The starting design was a nanobody directed against an AAA family ATPase from Ignatzschineriaceae, modelled against the C-terminal portion of the target sequence.

Target sequence: MKIAIVGPSGVGKSTIAAALGSHYAIKAYEFDAIYWDLTQDNYVKNQEEVMSHQITLILKQNEWIMEGAYDRRMMAFFEASSVIFRVKTPYSRIVFRLVKRYLLAKLTKKKPIESWKNTIELLKFSKKFEARLDHFFEENPVFLNKLVVVADAAECIETIDNLDCCGL

Starting nanobody: QVQLQESGGGLVQPGGSLRLSCAASGDVSSIFDMGWYRQSPGKQRELVATILRGGDTYHVYSVKGRFTISRENAKNAWYLQMNSLKPEDTGVYYCHAFYKGLRHSWGQGTQVTVSS

Co-folded model of the target and the binder:
Amino acid sequence: MKIAIVGPSGVGKSTIAAALGSHYAIKAYEFDAIYWDLTQDNYVKNQEEVMSHQITLILKQNEWIMEGAYDRRMMAFFEASSVIFRVKTPYSRIVFRLVKRYLLAKLTKKKPIESWKNTIELLKFSKKFEARLDHFFEENPVFLNKLVVVADAAECIETIDNLDCCGL
Amino acid sequence: QVQLQESGGGLVQPGGSLRLSCAASGDVSSIFDMGWYRQSPGKQRELVATILRGGDTYHVYSVKGRFTISRENAKNAWYLQMNSLKPEDTGVYYCHAFYKGLRHSWGQGTQVTVSS
């Protein structure tokens, strides 16, 4: 079983990938670990040849879960997947989580980074990637035949399970 | 399981119209999306149009503006309205469903022939 999980940063993709990996005993991968050169002390993009090699190694596995906030870069995983989970959380829930985090930081009187400005920036980046992803699937409609919109891991499991009588 | 049956194919002249129908039975409530595919002689089966559970529709560029996918929920039926037909639209048209359990179902196919 080969699962692709896509959505903007902060919507719970990693939590979903970890839960599915635990439930099905399948290794979960992060595309960020392919994109960034982990041998550097700062954010340095891997060379294209290094990314291609790592993608090939993972695609050779019989089973995998790949999550990321990428469109074209993840195309090979979309092609090879049995299902594409697009993670969408209601925007009000994202706002609530971020406001709660801000209020908790203020109530504990810790000196956080200006979390309200960061909250607004995270919301802007989320909307921007959502629009990019919409355009990507409009340009590549073949992937829609195996795409399911989900909010959490329970919805993913419900989508995957119920295949036969023996798997009750 | 989901069973699909197409109808509405036939022979038509260039510029003509046809409407394909797909009737679904079985676990119809488990369907995430429905699609129409076509297979021209000597070619692989290709996507034509798809409709998601929420009603959003997508058409490949070659049929945009000429073909329209639609759904009639009361009848568990999906349609492909094909207008301004061209000889290159000739092929076997298949209805497709993607549904719960990561399952795919295909109809038997219906022949569409566009010839003068």

The structures and binding effects described here were inferred by computation, not observed. Residues are numbered sequentially along each chain, without an antibody numbering scheme.

The nanobody's CDR3 lay over target strand residues: Phe98 packed on the target's Val83, Asn145, Lys146 and Val148, and Leu102 on its Val83 and Ile160. Nanobody Gly101 made a backbone-to-backbone hydrogen bond with target Thr159. In CDR2, Thr50 and Tyr58 met target Leu144, while framework residues Tyr37 and Leu47 reached target Asn145 and Pro141, respectively. All mutations below were in the nanobody, and each trial was compared with the parent sequence, the best design up to that point.

In the first trial, leucine 52 to phenylalanine was predicted to weaken binding. This CDR2 leucine had only grazed target Leu144. The variant could not be placed reliably, so poor accommodation of the larger ring was only a possible explanation.

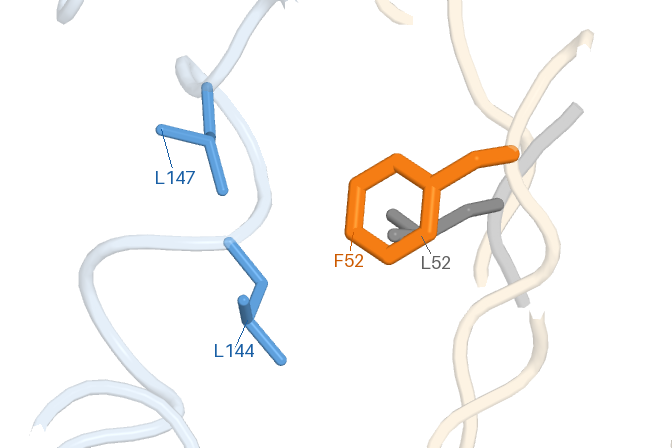
Leucine 52 to phenylalanine near target Leu144 and Leu147, with the old side chain gray, the new one orange and target residues blue. Only one of the repeated predictions is pictured each time, with dashes for its possible hydrogen bonds; some don't hold up in repeat predictions, and the text doesn't count them.

The second trial combined aspartate 33 to glutamine, phenylalanine 98 to valine and arginine 103 to glutamine, which were expected to weaken the complex greatly. Asp33, in CDR1, had lightly touched target Leu144 through Leu147, and Arg103 had no stable partner. Valine may have been too short to replace Phe98's packing, but no dependable pose emerged and the mutations could not be separated.

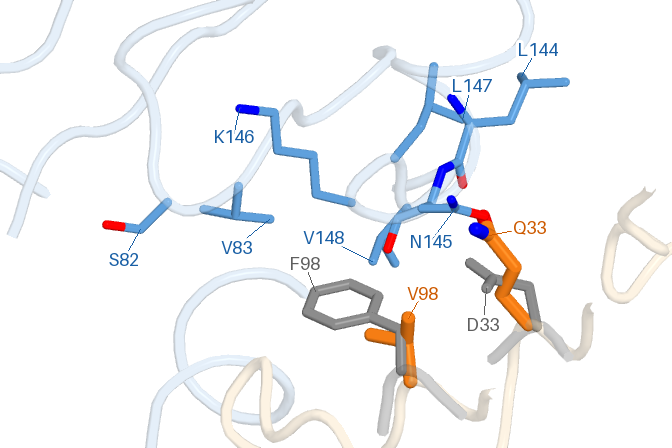
Phenylalanine 98 to valine and aspartate 33 to glutamine, overlaid on the parent pose near target Val83 and Leu144 through Val148.

With tyrosine 58 to histidine, phenylalanine 98 to serine and leucine 102 to methionine, predicted affinity sank far below that of the parent sequence. All three original residues had packed on the target, Tyr58 against its Glu138 and Leu144. The variant's placement was uncertain, and lost hydrophobic surface was a plausible shared cause.

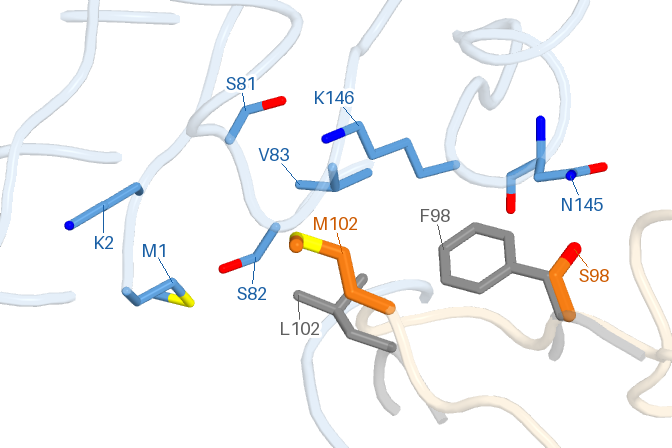
Leucine 102 to methionine and phenylalanine 98 to serine, overlaid on the parent pose near target Met1, Val83, Asn145 and Lys146.

The modelled interaction lost much of its strength with phenylalanine 32 to glutamine, histidine 96 to tyrosine and lysine 100 to leucine. Phe32 had rested on target Val148 and Thr159, His96 on target Asn145, and Lys100 on target Asn162. Size or polarity changed at each site, and without a trustworthy pose none could be singled out.

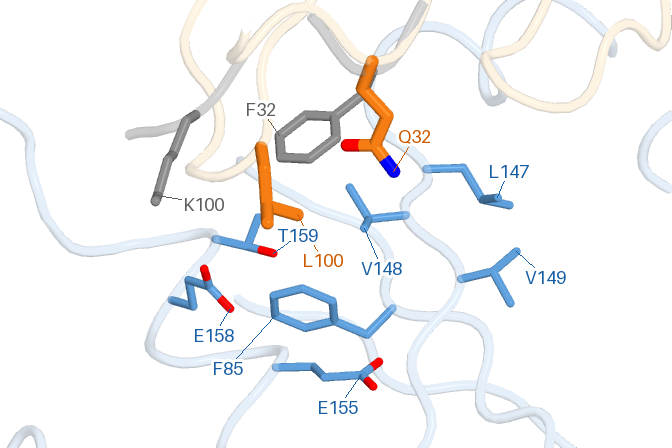
Lysine 100 to leucine and phenylalanine 32 to glutamine, overlaid on the parent pose near target Val148, Glu158 and Thr159.

Aspartate 33 to glutamine, phenylalanine 98 to valine and leucine 102 to phenylalanine together were predicted to weaken binding sharply. Again no binding mode was settled. The first two mutations were shared with the second trial, which cast suspicion on that pair without clearing the bulkier residue at 102.

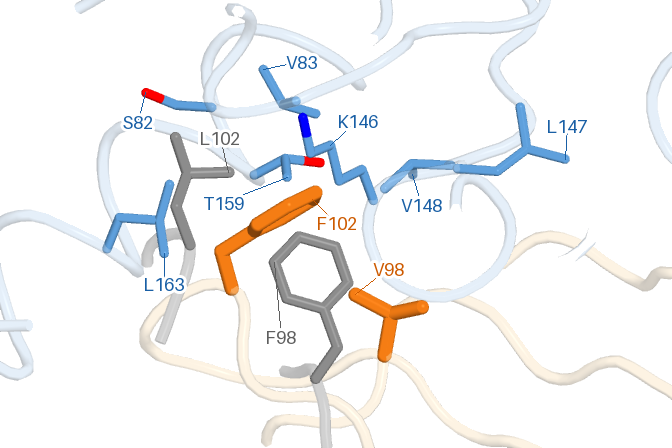
Leucine 102 to phenylalanine and phenylalanine 98 to valine near target Val83, Val148, Thr159 and Leu163.

Tyrosine 58 to tryptophan, tried alone, was expected to weaken the complex. Tryptophan offered a broader ring to target Glu138 and Leu144 but lacked the tyrosine hydroxyl. The variant's position was too uncertain for contacts to explain the loss.

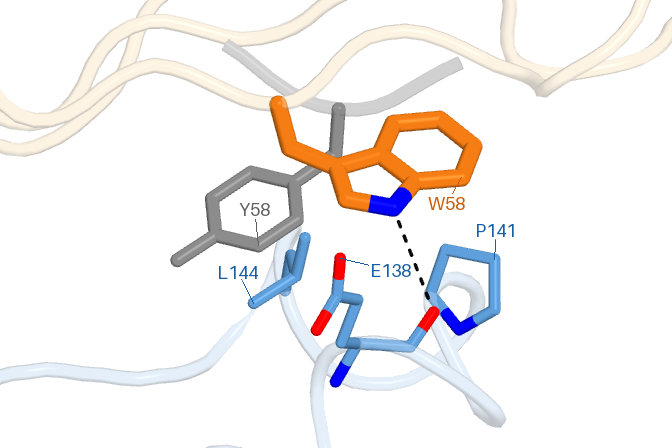
Tyrosine 58 to tryptophan near target Glu138, Pro141 and Leu144.

The threonine 50 to serine variant's computed affinity fell below that of the parent sequence. Serine kept the hydroxyl but dropped a methyl group, which may have supplied the packing on target Leu144. No reliable pose was available to confirm this.

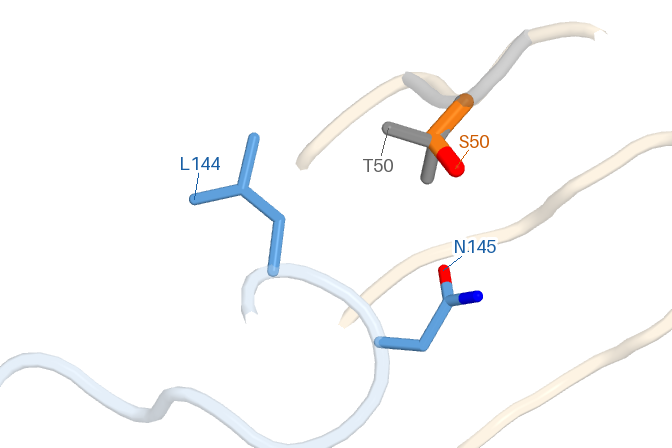
Threonine 50 to serine, overlaid on the parent pose near target Leu144 and Asn145.

With aspartate 33 to asparagine, the modelled interaction gained greatly in strength. Where aspartate had merely brushed the target, asparagine hydrogen-bonded to the backbone of its Leu144 and Leu147. The two side chains are nearly the same size, but the neutral amide can donate hydrogen bonds as well as accept them, which probably suited exposed backbone better than a carboxylate did. This variant became the parent sequence.

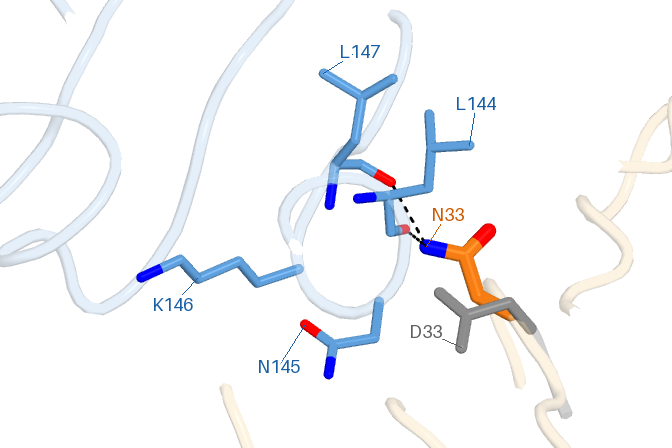
Aspartate 33 to asparagine beside target Leu144, Asn145, Lys146 and Leu147.

Asparagine 33 to isoleucine was predicted to weaken binding severely. A hydrocarbon side chain could not make the amide's bonds to the target backbone, which likely mattered, although the variant could not be positioned with confidence.

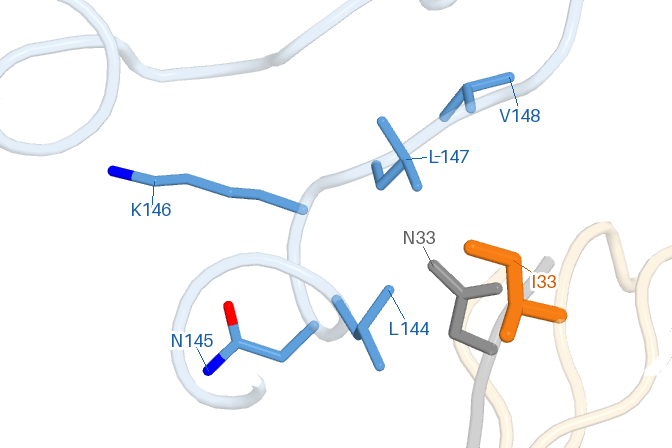
Asparagine 33 to isoleucine beside target Leu144 through Val148.

Asparagine 33 to tyrosine was expected to leave the complex much weaker. The ring packed on target Leu144 and Asn145, but the backbone hydrogen bonds were gone. Packing was apparently a poor substitute for a short, well-placed polar group.

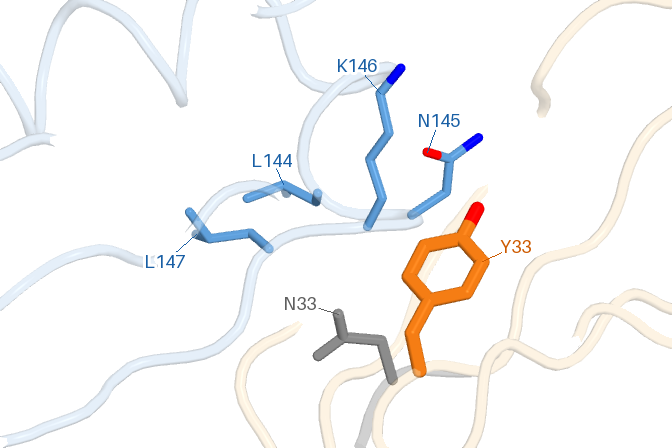
Asparagine 33 to tyrosine beside target Leu144 through Leu147.

For leucine 52 to tyrosine, predicted affinity dropped far below that of the parent sequence. Leu52 had by now been packing on target Leu144. Tyrosine lay on target Leu147 instead, and nanobody Thr50 also lost its contact with Leu144. Together with the first trial, this suggested that an aromatic ring here disturbed the fit of CDR2.

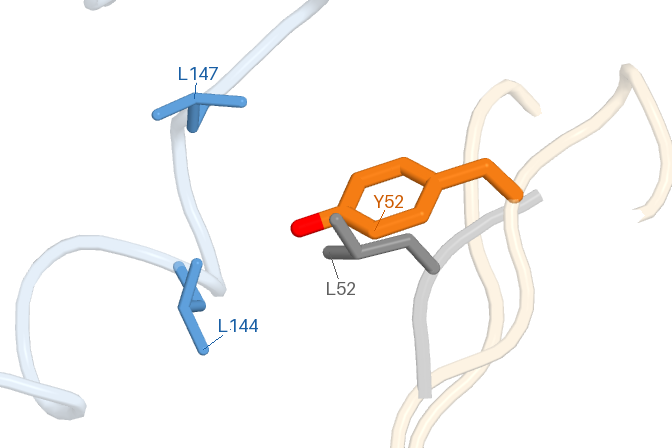
Leucine 52 to tyrosine near target Leu144 and Leu147.

The interaction made by the phenylalanine 98 to leucine variant gained strength in the model. Leucine itself only skimmed target Asn145, Lys146 and Val148 and no longer reached Val83, while nanobody Asn33 lost its bond to target Leu144. However, nanobody Leu52 gained packing on target Leu147 and Val149, and nanobody Arg53 formed a salt bridge with target Glu155. The benefit therefore seemed to come from a shift toward CDR2 contacts. The mutation was carried forward alongside Asn33.

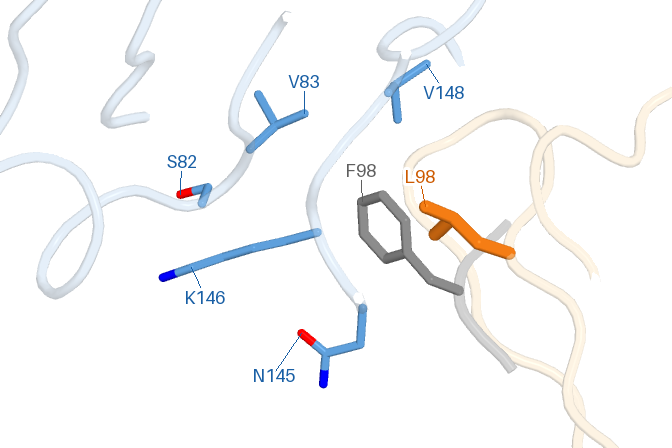
Phenylalanine 98 to leucine near target Val83, Asn145, Lys146 and Val148.

Aspartate 56 to serine, tyrosine 58 to tryptophan and leucine 98 to phenylalanine together were predicted to have essentially no effect on binding. Serine gave up a salt bridge that Asp56 had made with target Lys88. Tyr58 had hydrogen-bonded to target Arg86 and Asp134; tryptophan instead bonded to the backbone of target Glu138 and packed on Glu138, Pro141 and Leu144. Phe98 recovered its packing, and nanobody Asn33 and Tyr37 bonded to target Leu144 and Asn145, respectively, but Leu52 lost its new contacts. Gains and losses appeared to cancel, and the parent sequence was retained.

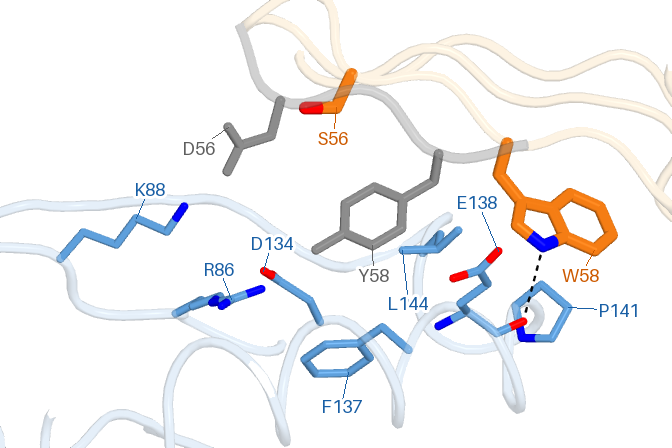
Tyrosine 58 to tryptophan and aspartate 56 to serine near target Arg86, Lys88, Asp134, Glu138 and Leu144.

Phenylalanine 32 to leucine, tyrosine 58 to tryptophan and leucine 98 to phenylalanine were expected to strengthen the complex. Trp58 and Phe98 made the same contacts as in the preceding trial. Leu32 only lightly touched target Val148 and Thr159, whereas Phe32 had packed on Thr159, and nanobody Asp27 gained a hydrogen bond to target Asn162. The edge over the preceding variant could have come from Leu32, from keeping Asp56, or both. Since tryptophan alone had scored a loss earlier, its value seemed to depend on its surroundings. The new parent sequence carried Leu32, Asn33 and Trp58, with Phe98 restored.

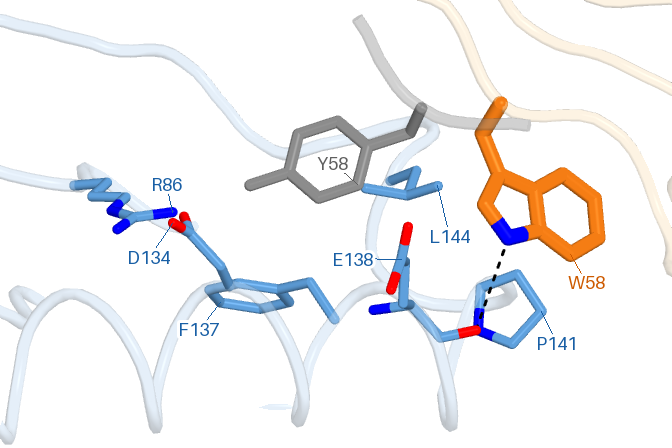
Tyrosine 58 to tryptophan near target Arg86, Asp134, Glu138, Pro141 and Leu144.

With asparagine 33 to glutamate, threonine 50 to tryptophan and phenylalanine 98 to serine, computed affinity fell far below that of the parent sequence. The mutations put a charge by the target backbone, added bulk beside target Leu144 and removed the ring over target Val83. Any could have contributed, and the pose was unresolved.

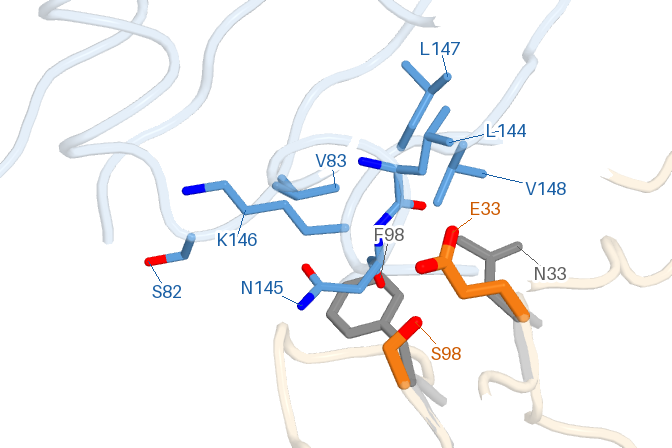
Phenylalanine 98 to serine and asparagine 33 to glutamate, overlaid on the parent pose near target Val83 and Leu144 through Val148.

The modelled interaction lost much of its strength with phenylalanine 98 to isoleucine, and no dependable placement was found. Because leucine had been favorable in an earlier background, loss of the ring seemed an incomplete explanation. Isoleucine, like valine, branches next to the backbone, a shape that may have fitted poorly against target Asn145, Lys146 and Val148.

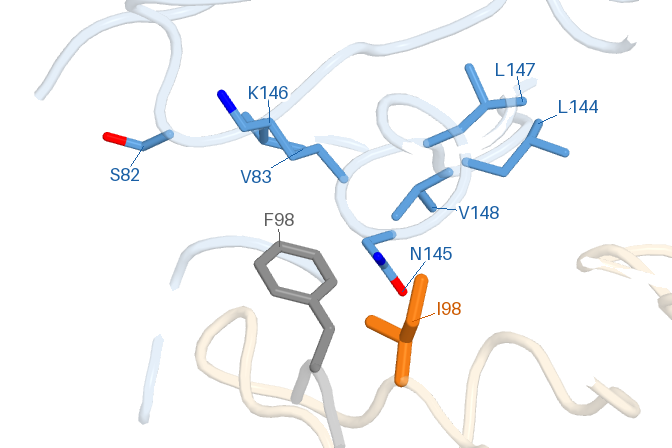
Phenylalanine 98 to isoleucine near target Val83, Asn145, Lys146 and Val148.

Leucine 102 to phenylalanine was predicted to weaken binding greatly. The ring kept leucine's contacts with target Met1, Val83 and Ile160 and added Ser82. Target Glu158 also gained a salt bridge from nanobody Arg53 and packing from nanobody Lys100. These contacts did not explain the loss, though crowding by the ring was possible.

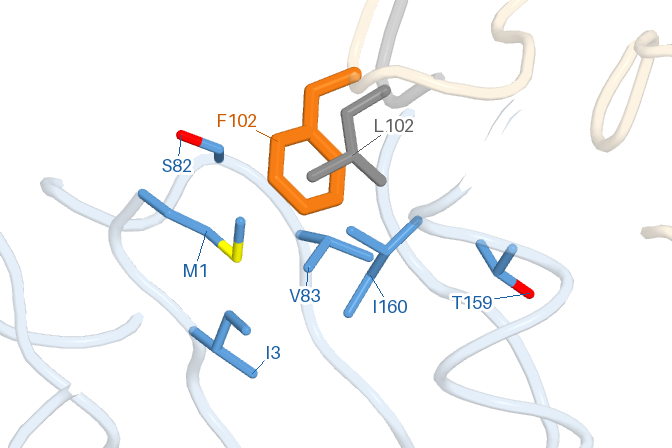
Leucine 102 to phenylalanine near target Met1, Ser82, Val83 and Ile160.

The best design overall came from the fourteenth trial and differed from the start by phenylalanine 32 to leucine, aspartate 33 to asparagine and tyrosine 58 to tryptophan. It was predicted to bind far better than the starting nanobody, with a confidently modelled interface.

Final nanobody: QVQLQESGGGLVQPGGSLRLSCAASGDVSSILNMGWYRQSPGKQRELVATILRGGDTWHVYSVKGRFTISRENAKNAWYLQMNSLKPEDTGVYYCHAFYKGLRHSWGQGTQVTVSS

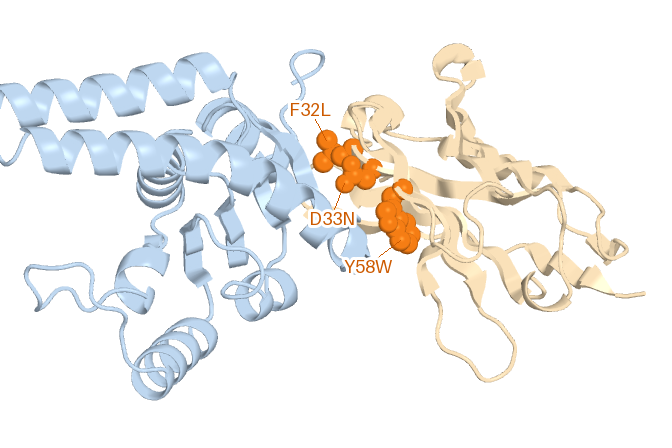
The whole final complex, with the target pale blue, the nanobody pale orange and side chains that differ from the start as orange spheres.

For this target, the predictions favored above all a short neutral amide at nanobody position 33, bonding to the backbone of target Leu144 and Leu147. Around target Leu144, they favored threonine at 50, leucine at 52 and an aromatic residue at 58, where tryptophan suited the background containing Asn33 and Leu32. Over target Val83, they favored phenylalanine at 98, with leucine an alternative in a shifted arrangement, and leucine at 102. Supporting polar contacts joined nanobody Asp27 to target Asn162, Tyr37 to Asn145, Lys100 to Glu158 and the Gly101 backbone to Thr159. The predictions argued against aspartate, isoleucine or tyrosine at 33, aromatic rings at 52, phenylalanine at 102, serine at 50 and isoleucine at 98. Valine and serine at 98 also looked unfavorable, although they were tried only in combination with other mutations.